Client: The target is the Glu S.griseus protease inhibitor: MTDVCSDTGKSSWPELVGISGEVAVQIIVRENPKVRSTIVKEGMMVTMDFRCDRVRVWVDKYGIVKDIPQIG

My starting nanobody, numbered sequentially, is: QVQLQESGGGTVQPGGSLKLSCSAAPESFSSLYSFGWFRQAPGQEREFVAGIYRYSTIAYYADSVKGRFTISRDNAMNAVYLQMNSVKAEDTAVYYCAASDTYSRVDDPEQYDYWGQGTQVTVSS

Modelled complex:
Amino acid sequence: MTDVCSDTGKSSWPELVGISGEVAVQIIVRENPKVRSTIVKEGMMVTMDFRCDRVRVWVDKYGIVKDIPQIG
Amino acid sequence: QVQLQESGGGTVQPGGSLKLSCSAAPESFSSLYSFGWFRQAPGQEREFVAGIYRYSTIAYYADSVKGRFTISRDNAMNAVYLQMNSVKAEDTAVYYCAASDTYSRVDDPEQYDYWGQGTQVTVSS
């Protein structure tokens, strides 16, 4: 978590671990309308960059959120 | 480059019905996750009508159309639809289909990267 993302609103969703990734992405963009969200399946490669307007939702093979979604 | 194509616009009487369609090539459509319908009357800002996500049955509506319009999506046909029922004079506008390759706030036009050319709907007696 860095100061470069100040003024972005809610930045972390620990409460969403264990729910459907499809439900989680909808909650995330409702609660912070400035972000875009994607579902990332465990094991997938992603870019190493950091963005203040992105929330990746990591899901297990059943599509269930396994890591705390957060801006990055 | 995603190209959205709207169809189904036209003239309809108050109280009538009309169905709008929005499609893209299969390979383009498969990359889209957020879909919206917007409309713009002359001299007014573009306003949200309805939105839906690629893998969700939950639809979102502007209060002004709730109960009268239905958005739907057919992933096999690579299309999104807007069923307009019980139309009113104030529904007269150019209707635009919009889409994004991410999950984003469906009612925010700035969150959409791809837009159709628009289709005119005119409600007149």

Consultant: All the structures and binding outcomes I describe are computed predictions, not measurements.

Client: How does predicted affinity change with valine in place of the nanobody's Ser104?

Consultant: It rises. This CDR3 serine only grazes target Val29, Val35 and Arg36. Valine packs against Arg36, although binder Thr102 stops doing so. Its nonpolar branches probably suit the hydrocarbon stem of the arginine. This design becomes the template, the base for further changes.

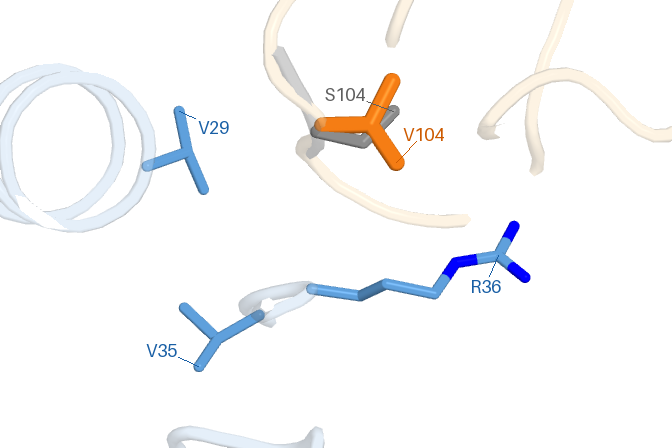
Valine in place of Ser104 near target Val29, Val35 and Arg36, with the old side chain gray, the new orange and the target's residues blue. Each close-up shows one of several predicted models, with close polar atoms joined by dashes; only those that persist from model to model count as bonds in the text.

Client: Do methionine in place of Tyr53 and arginine in place of Asp113 strengthen or weaken the complex?

Consultant: They weaken the predicted complex greatly, leaving no reliable pose. In the template, CDR2's Tyr53 rests on target Gln26, and CDR3's Asp113 forms a salt bridge with target Arg36. Facing arginine with arginine could cause repulsion, but either change may contribute.

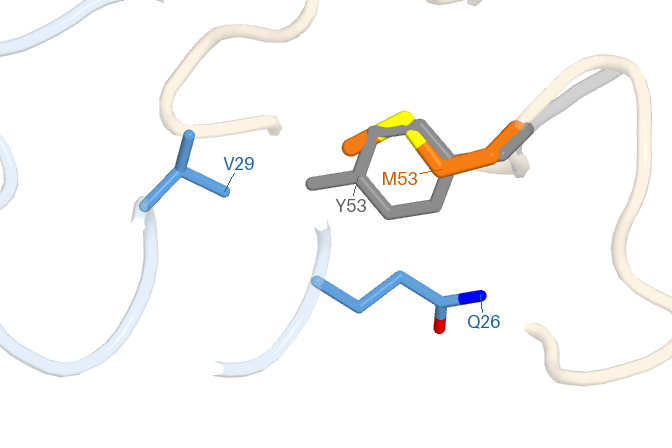
Methionine in place of Tyr53, overlaid on the template's pose, with target Gln26 and Val29.

Client: Good or bad for binding: aspartate in place of Val104?

Consultant: Very bad, the predictions say, with no trustworthy placement of the nanobody. An acid near target Arg36 sounds attractive, but it replaces valine's packing with a charge that is probably costly to bury there.

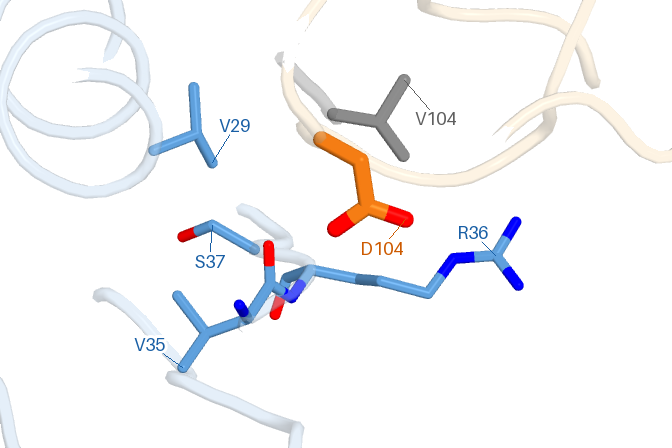
Aspartate in place of Val104, overlaid on the template's pose, with target Val29, Val35, Arg36 and Ser37.

Client: With arginine in place of Ser100 and valine in place of Tyr103, is the binder stronger or weaker?

Consultant: Far weaker in prediction, and its pose is uncertain. In the template's CDR3, Ser100 hydrogen-bonds to target Arg36. Tyr103 hydrogen-bonds to target Glu22, packs against Val25, Ser37 and Ile39, and pairs backbones with Ser37. Valine probably cannot span that surface, while the new arginine may repel Arg36.

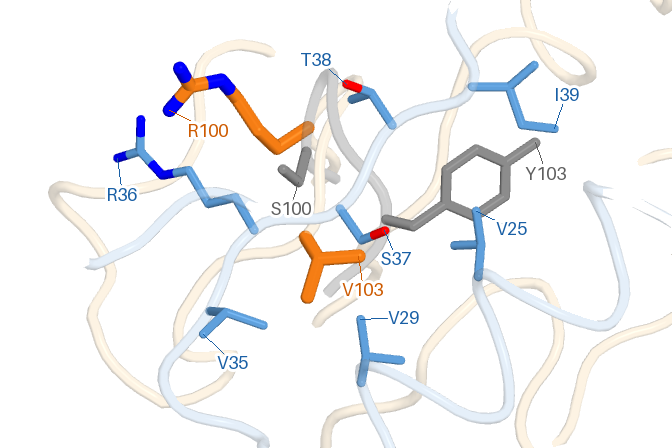
Valine in place of Tyr103 and arginine in place of Ser100, with target Val25, Val29 and Val35 through Ile39.

Client: Is binding gained or reduced with lysine in place of Gln111?

Consultant: Gained, according to the modelling. This CDR3 position keeps its backbone hydrogen bond to target Arg36, while lysine adds a hydrogen bond to the backbone of target Pro33 and packs against Lys34. Reaching that loop apparently outweighs the nearby positive charges. This is the new template.

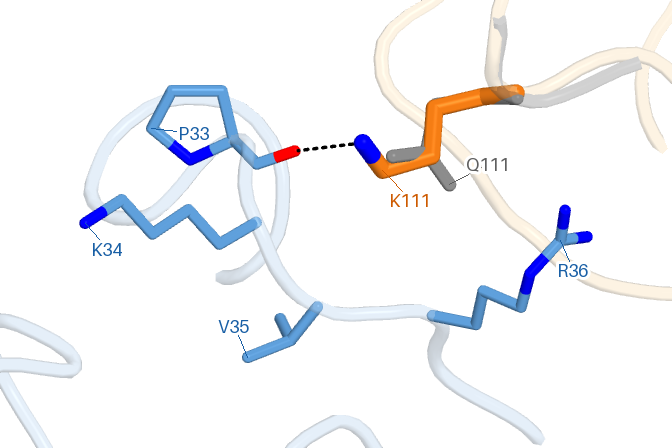
Lysine in place of Gln111, with target Pro33, Lys34, Val35 and Arg36.

Client: Does serine in place of Asp113 compromise binding?

Consultant: Yes, predicted binding suffers badly. The salt bridge to target Arg36 gives way to a glancing contact. Serine is short and neutral, so polarity alone seems a poor substitute for the acid.

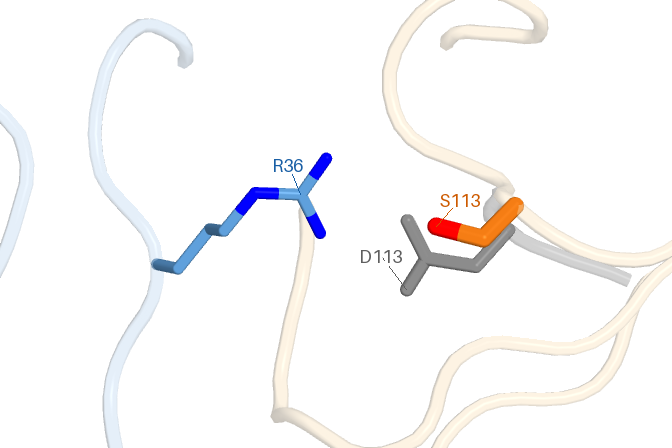
Serine in place of Asp113, with target Arg36.

Client: What happens to affinity with phenylalanine in place of Tyr55 and glycine in place of Val104?

Consultant: Predicted affinity falls sharply. In CDR2, phenylalanine lies against target Glu22 as tyrosine does. Glycine loses the packing on target Arg36 and just brushes Val29 and Val35. Binder Lys111 trades its backbone bond to Arg36 for packing, and binder Glu110 gains such a bond. I suspect the missing valine, though neither change is isolated.

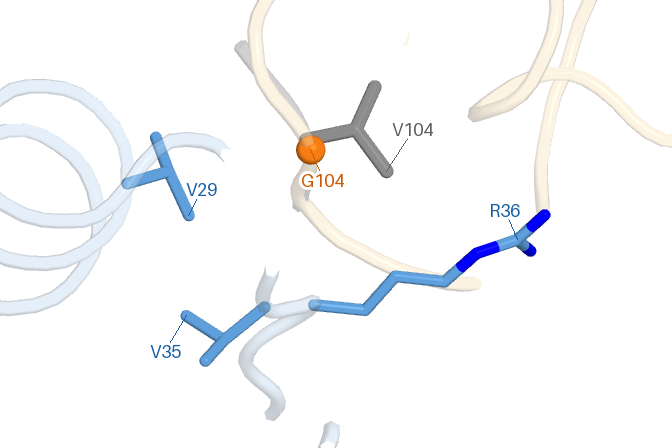
Glycine in place of Val104, with target Val29, Val35 and Arg36.

Client: Does glycine in place of Asp113 strengthen or weaken the complex?

Consultant: It greatly weakens the modelled complex. The salt bridge to target Arg36 disappears, and glycine makes no lasting contact. Binder Tyr103 also loses target Ile39, and binder Lys111 its bond to target Pro33, suggesting that the aspartate helps seat the whole loop.

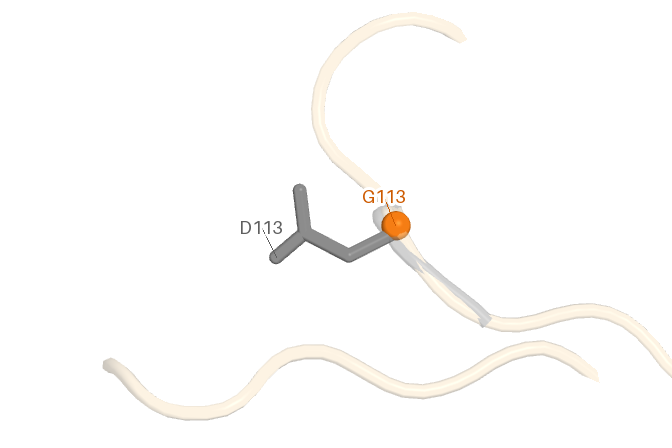
Glycine in place of Asp113, with the old binder overlaid on the new pose and no target residue near enough to draw.

Client: Is aspartate in place of Ser56 good or bad for binding?

Consultant: Bad, by prediction. Both residues hydrogen-bond from CDR2 to target Gln26, and aspartate also packs against it, so the contacts don't explain the decline. Its charge may be unwelcome on a helix that carries target Glu22.

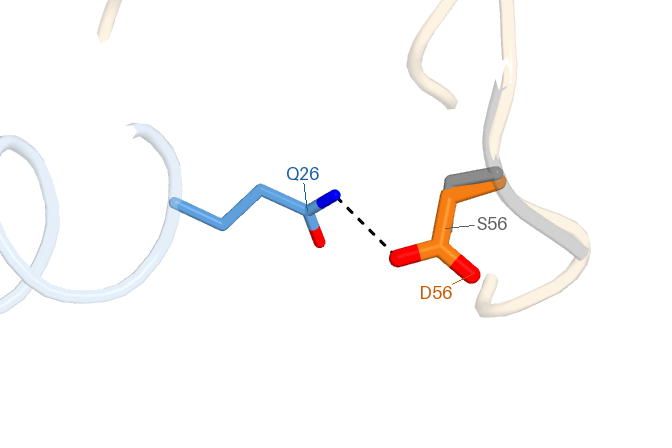
Aspartate in place of Ser56, with target Gln26.

Client: Does isoleucine in place of Tyr60 make a stronger or weaker binder?

Consultant: Neither; it is predicted to be about on par. Tyrosine's hydrogen bond from CDR2 to target Gln26 goes, and isoleucine makes no consistent contact, so that bond seems dispensable. The template keeps Tyr60.

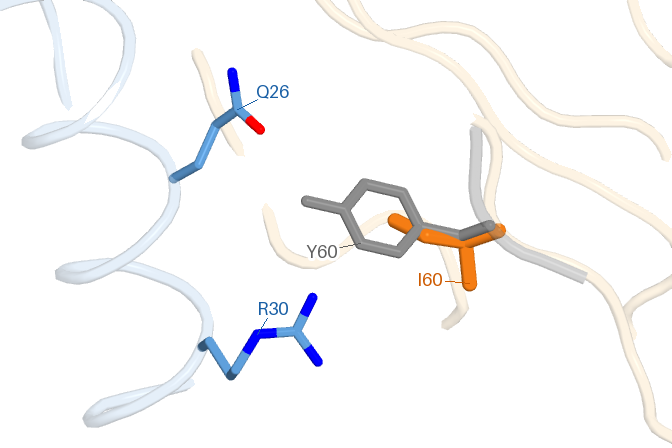
Isoleucine in place of Tyr60, with target Gln26 and Arg30.

Client: Do we gain or lose binding with asparagine in place of Ser56 and glutamate in place of Tyr103?

Consultant: We lose much of the predicted binding, and no dependable pose emerges. Ser56's bond to target Gln26 and Tyr103's broad contacts are both at stake. Glutamate would plausibly repel target Glu22 and cover Val25 and Ile39 poorly, though asparagine could share the blame.

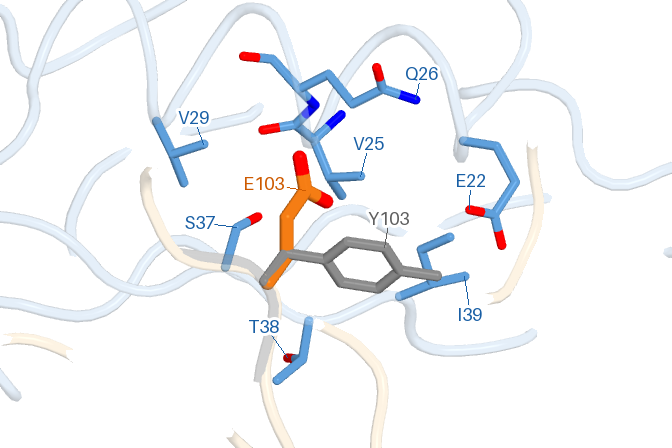
Glutamate in place of Tyr103, overlaid on the template's pose, with target residues including Glu22, Val25, Ser37 and Ile39.

Client: Is binding compromised by proline in place of Arg105?

Consultant: Yes, severely, in the predictions. Proline retains arginine's packing on target Pro33 and adds Val29, so lost contacts are not the explanation. Its ring restricts the backbone and removes an amide hydrogen, which may strain CDR3.

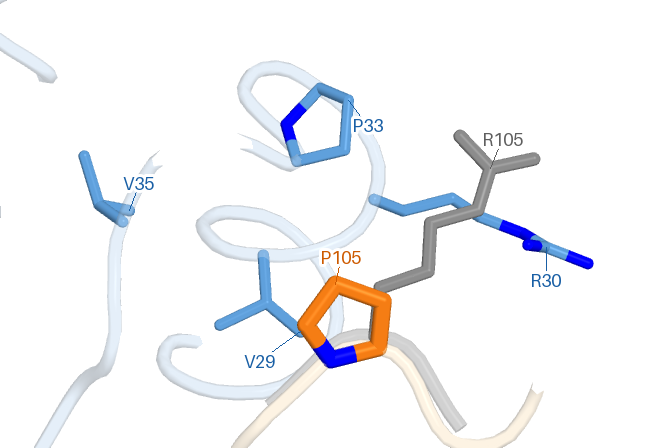
Proline in place of Arg105, with target Val29, Arg30, Pro33 and Val35.

Client: How does affinity respond to glutamate in place of Tyr60 and leucine in place of Asp108?

Consultant: Predicted affinity rises. Position 60 gives up its bond to target Gln26 and makes no persistent contact. In CDR3, leucine packs against target Pro33, which aspartate hardly reaches, and binder Lys111 gains a hydrogen bond to the backbone of target Lys34. Leucine on proline is a natural hydrophobic match, but the credit belongs to the pair. Both enter the template.

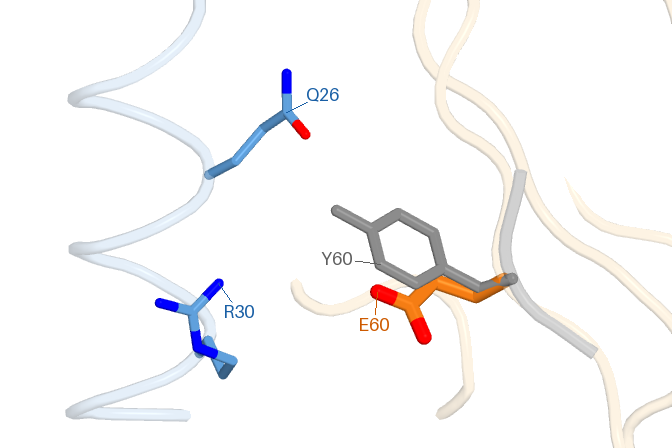
Glutamate in place of Tyr60, with target Gln26 and Arg30.

Client: Do alanines in place of Ser100 and Pro109 strengthen or weaken the complex?

Consultant: Neither, as modelled. Position 100 loses its hydrogen bond to target Arg36, and binder Thr102 its packing there. Position 109 has no regular target contact either way. Those losses appear tolerable in this combination, and the template stands.

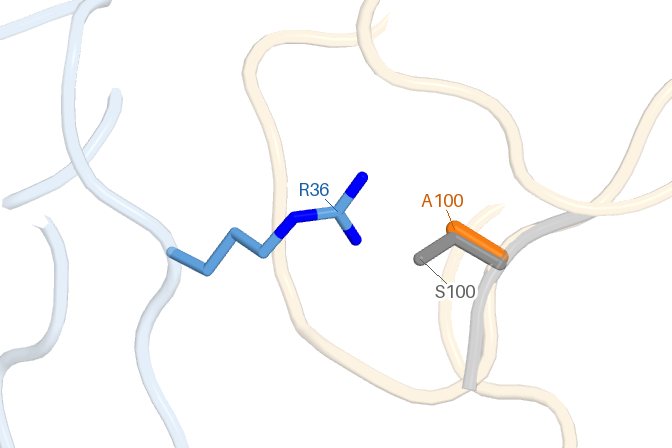
Alanine in place of Ser100, with target Arg36.

Client: Good or bad: phenylalanine in place of Tyr103 with threonine in place of Val104?

Consultant: Very bad for predicted binding. Phenylalanine preserves the packing and backbone pairing but lacks the hydroxyl that bonds to target Glu22. Threonine, valine's shape but more polar, only skims target Val29, Val35 and Arg36. Binder Ser100 and Thr102 also lose their hydrogen bonds to Arg36. Either change could be responsible.

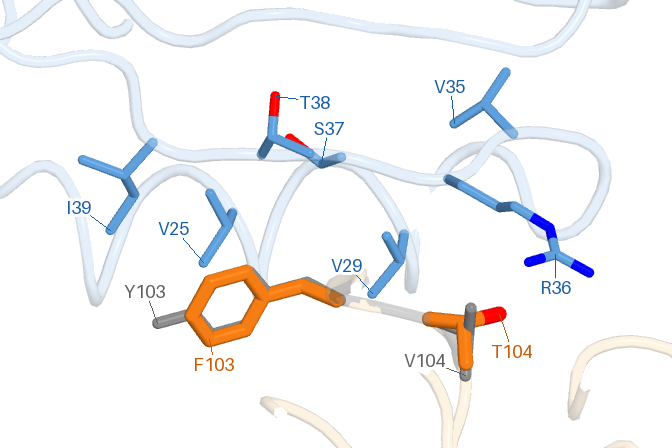
Phenylalanine in place of Tyr103 and threonine in place of Val104, with target Val25, Val29 and Val35 through Ile39.

Client: Is the binder stronger or weaker with phenylalanine in place of Arg105 and leucine in place of Asp113?

Consultant: Weaker, in prediction. Phenylalanine keeps target Pro33 and adds packing on Arg30, while leucine forfeits the salt bridge to Arg36. The drop is smaller than with serine or glycine at 113, perhaps because the added packing compensates, although the template also differs.

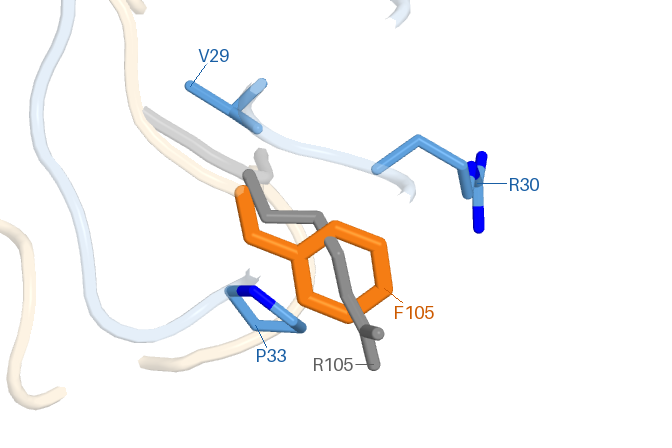
Phenylalanine in place of Arg105, with target Val29, Arg30 and Pro33.

Client: Which design is best overall?

Consultant: The one carrying Glu60, Val104, Leu108 and Lys111. It is predicted to bind far better than the start, with a confidently modelled interface. Its sequence is: QVQLQESGGGTVQPGGSLKLSCSAAPESFSSLYSFGWFRQAPGQEREFVAGIYRYSTIAEYADSVKGRFTISRDNAMNAVYLQMNSVKAEDTAVYYCAASDTYVRVDLPEKYDYWGQGTQVTVSS

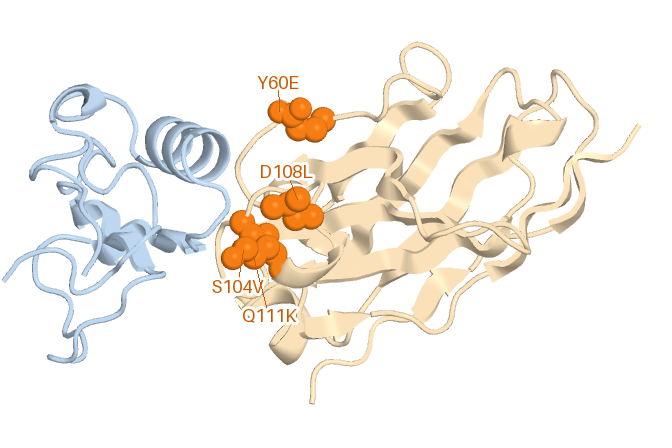
The whole final complex, with the target pale blue, the binder pale orange and side chains that differ from the start as orange spheres.

Client: So what does this target want from a binder?

Consultant: The predictions favor a CDR3 built around target Arg36, with aspartate at binder position 113 for the salt bridge, nonpolar valine at 104 for packing, and Thr102 alongside. They favor keeping binder Tyr103, whose ring covers target Val25, Ser37 and Ile39 and whose hydroxyl reaches Glu22, though it is never changed alone.

At the target's Pro33 and Lys34, the preferred design offers lysine at 111, with Arg105 and Leu108 packing on the proline. In CDR2, Tyr53, Tyr55 and Ser56 meet target Gln26 and Glu22, while position 60 appears tolerant.

The predictions argue against removing the acid at 113, a polar residue or glycine at 104, proline at 105 and aspartate at 56, even where a change adds a contact.